The target was a DUF982 domain-containing protein from Phyllobacteriaceae.

Target sequence: MNDRMFDSPVFVKSGDSLIQEIACLEDALEFLYAWPKNRRGTIFETALRACQRAFDGGYPLTAARDAFSGFARSVKILEDVSMPLPWMTGKGGRGGGLTV

Starting minibinder sequence: SLFAHRKRPYTVILRLPGVEKELSRRMRRVVARIERENREGRGLLTKREVLRIIRQAAREMPSRRRDVEKAIREVERLPNNARIRIAFIFLPQ

The two are predicted to dock like this:
């Protein structure tokens, strides 16, 4: 299995009504690579470097997740869901944890 | 993409406080099934299935039609192979 799964997904807003689930380093890297180049600041670059290093095995996965979450918060796309939805609870969640 | 073997799920959130009673009995059963399947971890649907369901919800909830139609347009722009959960939020929060 080549996925590097986060302990819990990071949920990001993709529109007024849409959320994306970022459940692993591959999801995070795809999201970061798609982010507009003219909107890449220092917090973006920190998150990209952390996720790249974690993907290569040289950086803690939890630290990369935290850096990605910090980026999402800084650009105001981090989703704070007030109602607990089953797939948003983490362990055993989406993406091929123990139940895929 | 670099990771094309992976499909990311989406969730479309329909925030519909106070309007659950506008739905027909049949549509309420559909909503209940979707909520159950979400709780059980098998709530991912195809883009076609999602559009069919939320277009019907828009027709049945005229007081929220514009909000649901906005969500429909967002789903329509997703890739055809998207897998999508529907989250109905009827309670005030």
């Amino acid at each position: 299995m080549n996925d590097r799964m986060f302990d819990s997904p990071v949920f990001v807003k993709s529109g007024d009504s849409l959320i994306q689930e970022i459940a692993c380093l591959e999801d995070a890297l795809e999201f970061l690579y798609a982010w507009p180049k003219n909107r890449r600041g220092t917090i973006f670059e920190t998150a990209l470097r952390a996720c790249q290093r974690a993907f290569d095995g040289g950086y803690p996965l939890t630290a990369a997740r935290d850096a990605f979450s910090g980026f999402a918060r800084s650009v105001k796309i981090l989703e704070d869901v007030s109602m607990p939805l089953p797939w948003m609870t983490g362990k055993g969640g989406r993406g091929g944890g123990l139940t895929v | 993409s670099l990771f094309a073997h992976r499909k990311r799920p989406y969730t479309v959130i329909l925030r519909l406080p106070g309007v659950e009673k506008e739905l027909s009995r049949r549509m309420r059963r559909v909503v209940a099934r979707i909520e159950r399947e979400n709780r059980e971890g098998r709530g991912l649907l195809t883009k076609r299935e999602v559009l069919r369901i939320i277009r019907q919800a828009a027709r049945e909830m005229p007081s929220r039609r514009r909000d649901v139609e906005k969500a429909i347009r967002e789903v329509e722009r997703l890739p055809n192979n998207a897998r999508i959960r529907i989250a109905f939020i009827f309670l005030p929060q």

Nothing was tested at the bench: every structure and every effect on binding described here is a computed prediction.

## Variant 1: R8Y

Binder R8, in the first strand, lay against target D27 and formed a salt bridge with E30. With R8Y in place, predicted binding was about the same as for the starting design, which remained the working design.

Y8 still touched D27 but had no charge to offer E30. The binder shifted, losing links that included the salt bridge from its R6 to target D27. These exposed ion pairs probably contributed little, as often happens where water competes for the charges.

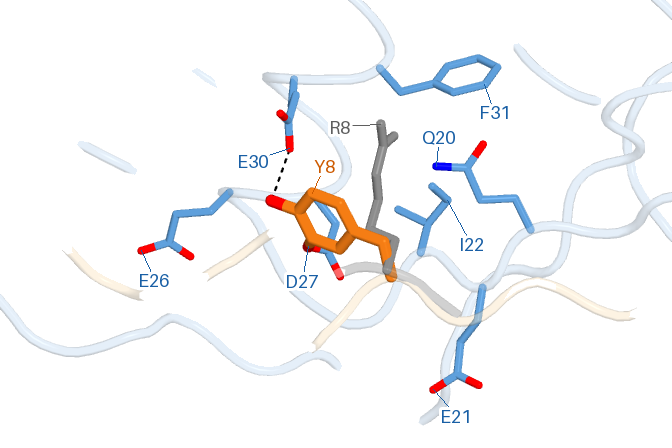
R8Y near target Q20, D27 and E30, with the old side chain gray, the new one orange and target residues blue. Here and below, any dashes link polar atoms that lie close in one sampled model; some don't hold up in repeat predictions, and the text doesn't count them.

## Variant 2: L78N

Binder L78, in a loop, rested against target L18. With L78N introduced, the computed affinity held steady, and the edit was not kept.

The polar N78 only grazed L18, but binder Y10 now reached that leucine, perhaps making up for the lost hydrophobic contact.

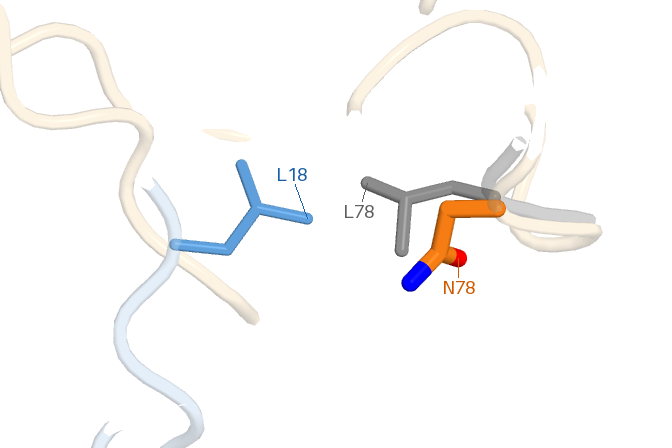
L78N beside target L18.

## Variant 3: E74S

Binder E74, on the third helix, lay along target G15 to L18 and hydrogen-bonded to the backbone of D16, S17 and L18, despite the nearby negative charge of D16. The bottom line on E74S was far poorer predicted binding, and the edit was dropped.

The variant could not be placed on the target with confidence, so its contacts were unknown. Serine was probably too short to reach the loop that glutamate had held.

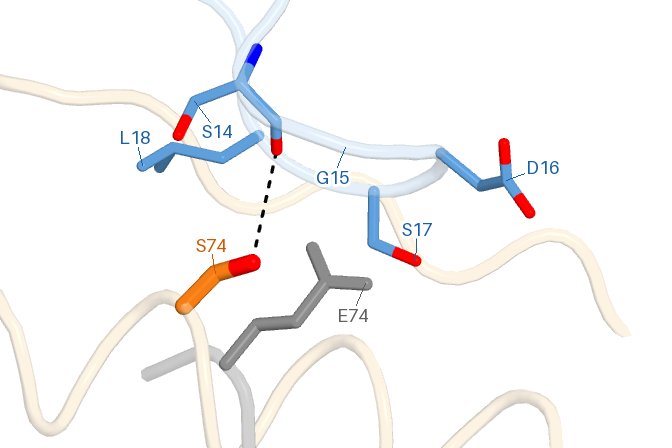
E74S with target S14 through L18.

## Variant 4: F3M

Binder F3, in the N-terminal loop, leaned on target E26, L29 and E30, with its backbone hydrogen-bonded to E30. According to the prediction, the F3M variant bound no differently from the working design, which stood.

M3 found no lasting partner, and the salt bridge from binder R6 to target D27 disappeared. The ring's contact with this target helix thus seemed dispensable.

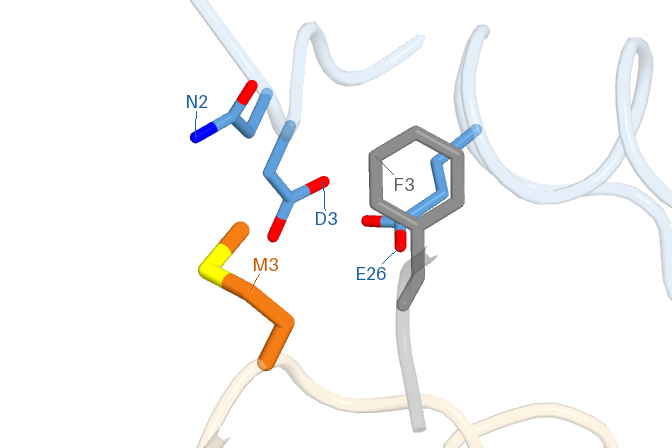
F3M near target N2, D3 and E26, with the old binder laid onto the new pose.

## Variant 5: F3W

F3W put a larger aromatic group in place of the phenylalanine that met target E26, L29 and E30. Once it was engineered in, the target was predicted to find the binder a looser partner, so F3 stayed.

W3 touched target E26 and F55, leaving L29 and E30. Since methionine had given up those contacts harmlessly, their loss was an inadequate explanation. The bulky indole may have been awkward to accommodate.

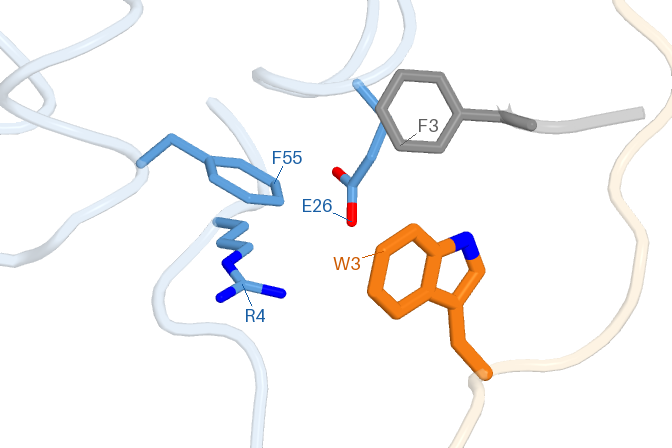
F3W near target R4, E26 and F55, with the old binder laid onto the new pose.

## Variant 6: R6K

Binder R6, in the same loop, formed a salt bridge with target D27. Set against the working design, the predicted affinity of the R6K variant came out even, and nothing was carried forward.

K6 preserved the charge but made no persistent contact. This bridge had now vanished in several variants without evident cost, suggesting that it was peripheral.

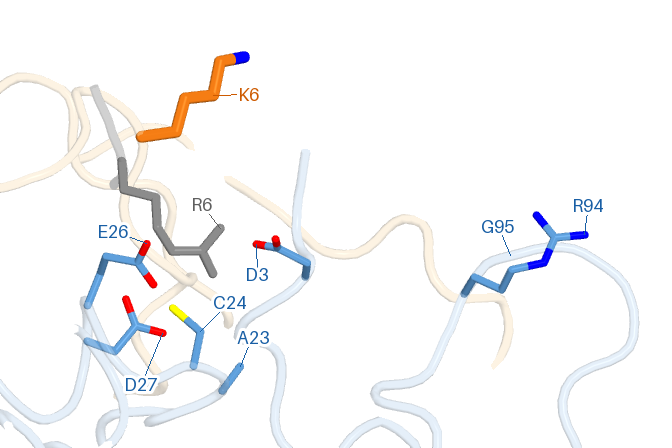
R6K near target E26, D27 and R94.

## Variant 7: V75I

Binder V75, on the third helix, only brushed target L18. With V75I in place, modelled binding was weaker than for the working design, and the edit was discarded.

The extra carbon did nothing to improve the contact with L18. Binder T11 gained contact with target I19 and binder R15 paired with target E79, while binder R8 left D27. These changes did not explain the decline.

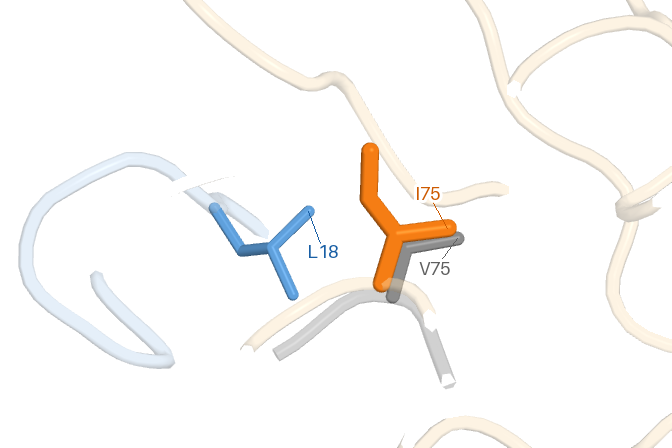
V75I beside target L18.

## Variant 8: E74A

E74A removed the carboxylate that bonded to the target backbone from D16 to L18. With it introduced, the predicted affinity fell, and E74 was retained.

A74 scarcely reached L18, and the binder moved. Its T11 lost the backbone pairing with target I19 and bonded to E21 instead, its I13 met target F11, and its Y10 left Q20. A methyl group apparently could not replace glutamate's hold on the loop.

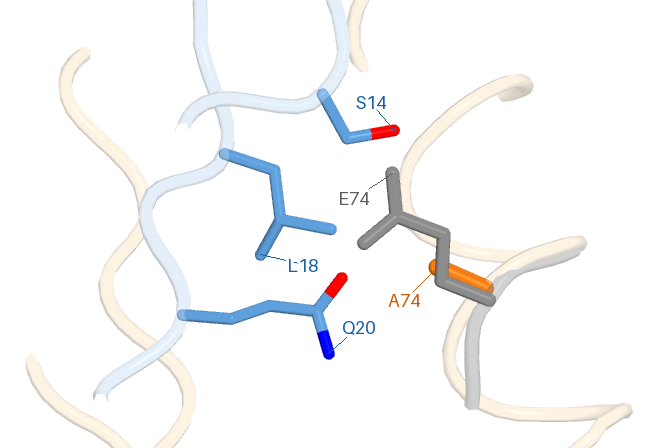
E74A near target S14, L18 and Q20, with the old binder laid onto the new pose.

## Variant 9: E74H

E74H offered a polar ring in place of the glutamate that spanned target G15 to L18. The bottom line on this edit was that predicted binding was unaffected, and the working design stayed as it was.

H74 lay against target L18 and Q20, and binder R6 gained a salt bridge with target E30. The strand rearranged much as it had with alanine, so that movement alone could not account for alanine's result. The ring's broader contact may have compensated for the missing hydrogen bonds.

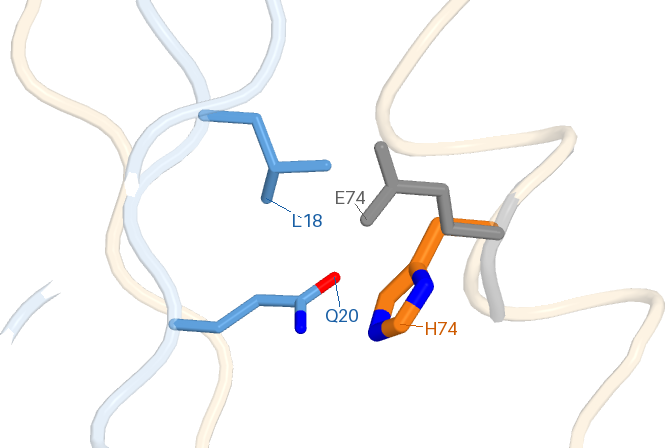
E74H with target L18 and Q20, with the old binder laid onto the new pose.

## Variant 10: E74I

E74I replaced the same loop-binding glutamate with a branched hydrophobic side chain. According to the prediction, this variant bound worse than the working design, and it was set aside.

I74 contacted only target L18, and binder T11 again lost its pairing with target I19. Hydrophobic contact with L18 seemed insufficient: the residues that fared best here were both polar and touched more of the target.

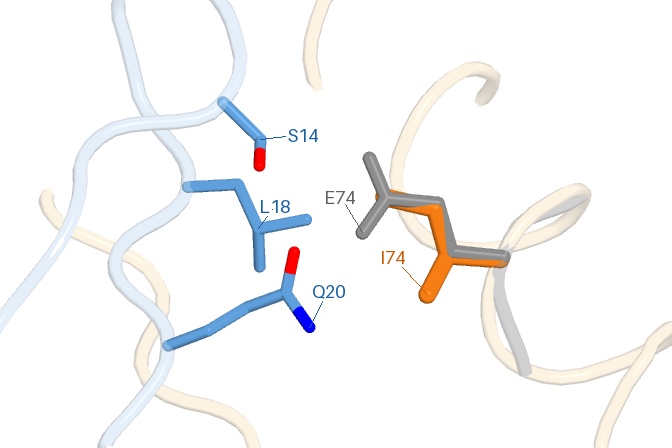
E74I near target S14, L18 and Q20, with the old binder laid onto the new pose.

## Variant 11: L78M

L78M exchanged the binder leucine that touched target L18 for a longer, more flexible residue. With this edit engineered in, the target was expected to find the binder a looser partner, so L78 remained.

M78 had no consistent contact, and the strand pairing slipped, with binder I13 replacing T11 as the backbone partner of target I19. Asparagine had given up most of the L18 contact without penalty, so the changed register was the likelier cause.

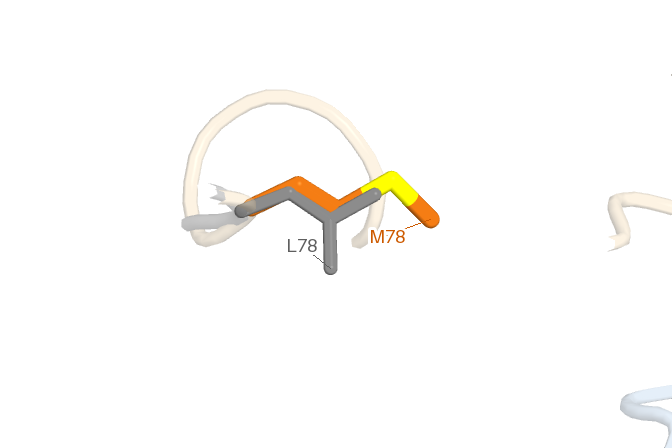
L78M, with the old binder laid onto the new pose and no target residue close enough to be drawn.

## Variant 12: R8K

R8K kept the positive charge of the binder arginine that touched target D27 and paired with E30. Its computed affinity came out even with that of the working design, and it was not adopted.

In a shifted pose, K8 retained the salt bridge to E30 but left D27. This was the converse of tyrosine, implying that neither contact was essential by itself.

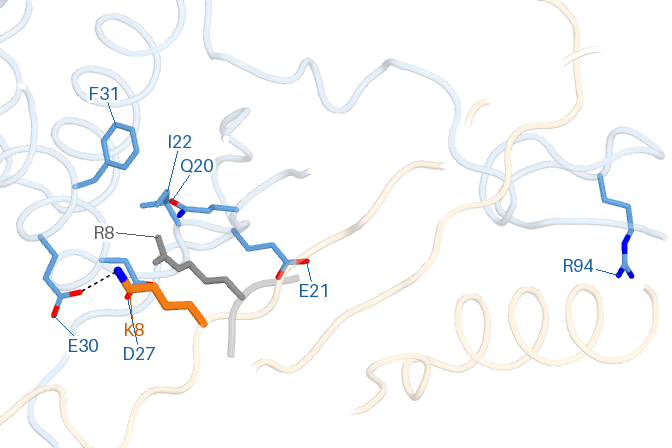
R8K near target D27, E30 and F31.

## Variant 13: R8F

R8F substituted an uncharged ring for that same arginine beside target D27 and E30. With it in place, predicted binding was about the same as for the working design, which again went unchanged.

F8 spread across target Q20, D27 and E30, and binder T11 gained contact with I19. Position 8 appeared to accept basic and aromatic side chains equally.

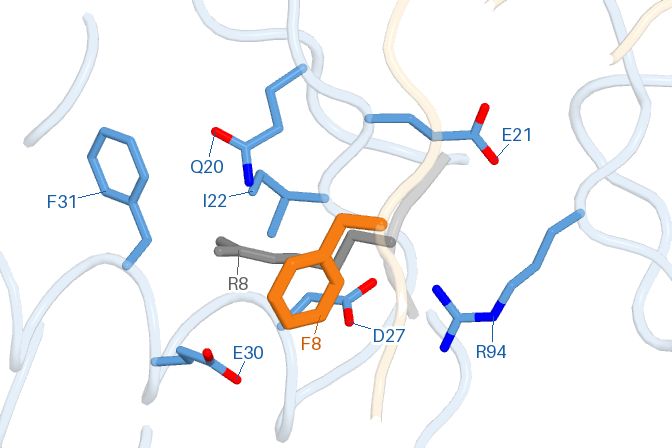
R8F near target Q20, D27 and E30.

## Variant 14: K7W

Binder K7, in the loop just before the first strand, had no regular contact with the target. With K7W introduced, the predicted affinity rose, and this variant became the working design.

The backbone of W7 hydrogen-bonded to target R94. The binder shifted, its F3 losing contact with target E30 and its R8 with D27. Any residue could supply that backbone bond, so tryptophan may have acted indirectly, by favoring a loop conformation that allowed it.

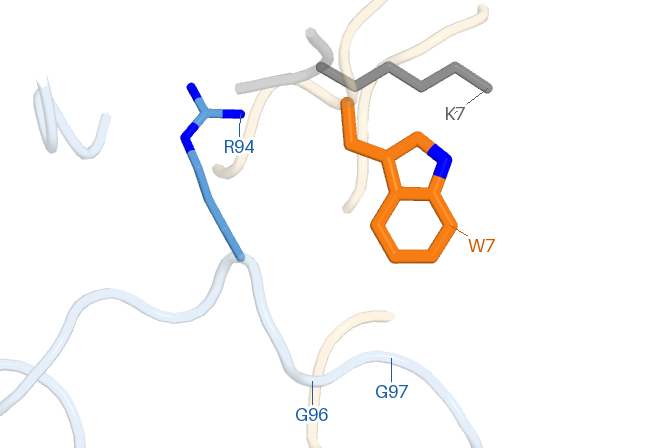
K7W near target R94, G96 and G97.

## Variant 15: P9K

Binder P9, in the first strand, lay against target E21 and shared a backbone hydrogen bond with it. The bottom line on P9K, added to K7W, was improved predicted binding, and the working design now carried both edits.

The pose moved, but K9 made the same kinds of contact, which left the gain unexplained. Proline lacks an amide hydrogen and constrains a strand, so its removal may have eased the pairing. A positive charge could also suit E21, although no salt bridge appeared.

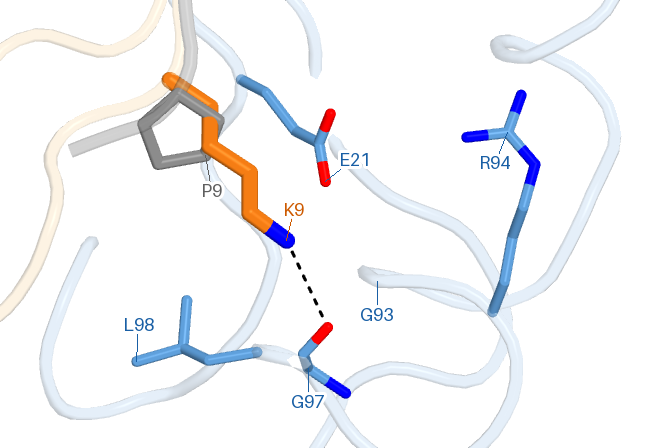
P9K near target E21, R94 and L98.

## Variant 16: V12H

Binder V12, farther along that strand, sat against target L18. According to the prediction, the V12H variant bound far worse than the working design, and the edit was rejected.

The binder adopted a different pose, with H12 touching target Q20 instead. Valine is compact, hydrophobic and well suited to strands, and the larger, polar histidine probably could not fill its place beside L18.

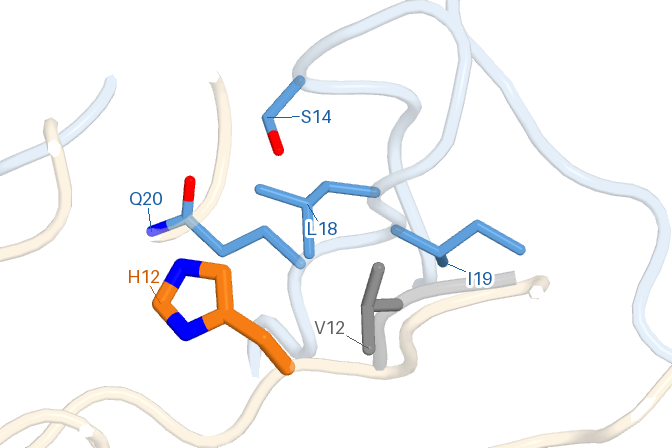
V12H near target L18, I19 and Q20, with the old binder laid onto the new pose.

## Variant 17: F3D

In the working design, binder F3 touched target E26, L29, E30 and Y33. With F3D engineered in, the target was predicted to find the binder an essentially unchanged partner, and F3 was kept.

D3 made no stable contact, as might be expected of a carboxylate offered to an acidic surface. As with methionine, the loop seemed able to let go at little cost.

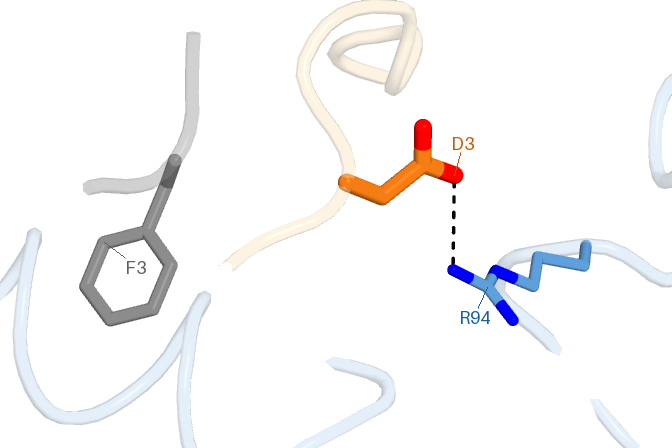
F3D near target R94, with the old binder laid onto the new pose.

## What the predictions favored

The best design overall was K7W/P9K, with a confidently modelled interface and far better predicted binding than the starting design.

Final sequence: SLFAHRWRKYTVILRLPGVEKELSRRMRRVVARIERENREGRGLLTKREVLRIIRQAAREMPSRRRDVEKAIREVERLPNNARIRIAFIFLPQ

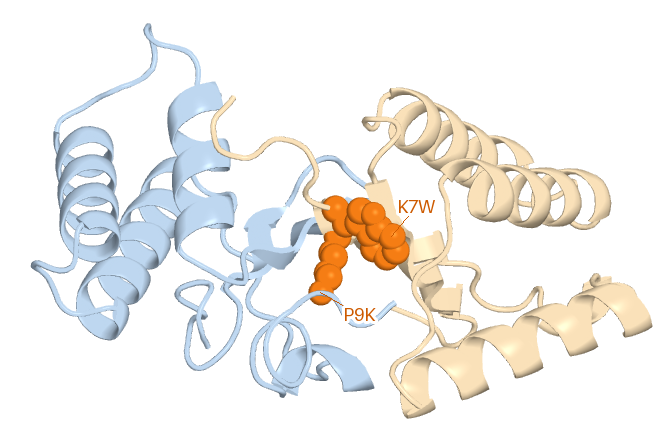
The final complex, with the target pale blue, the binder pale orange and the side chains changed from the start as orange spheres.

The interface centered on strand pairing, with the backbones of binder K9, T11 and I13 bonded to target E21, I19 and S17, respectively. Binder T11, N38 and R85 met target W87, while binder K70 and R85 formed salt bridges with target D16 and E21. Of these binder positions only 9 was varied, and there the predictions favored lysine over proline. They also favored tryptophan over lysine at position 7, although the bond to target R94 was not evident in the final complex.

Around target L18, the predictions favored a compact hydrophobic residue at binder position 12 and a polar side chain with reach at 74, either glutamate or histidine. Histidine at 12 and serine at 74 were the costliest choices. Alanine or isoleucine at 74, isoleucine at 75 and methionine at 78 were also disfavored.

The contacts with target E26 to E30 were more forgiving. Binder positions 3, 6 and 8 could give up an aromatic contact or a salt bridge with little predicted effect, and among the edits tried there, only the bulky tryptophan at position 3 was one to avoid.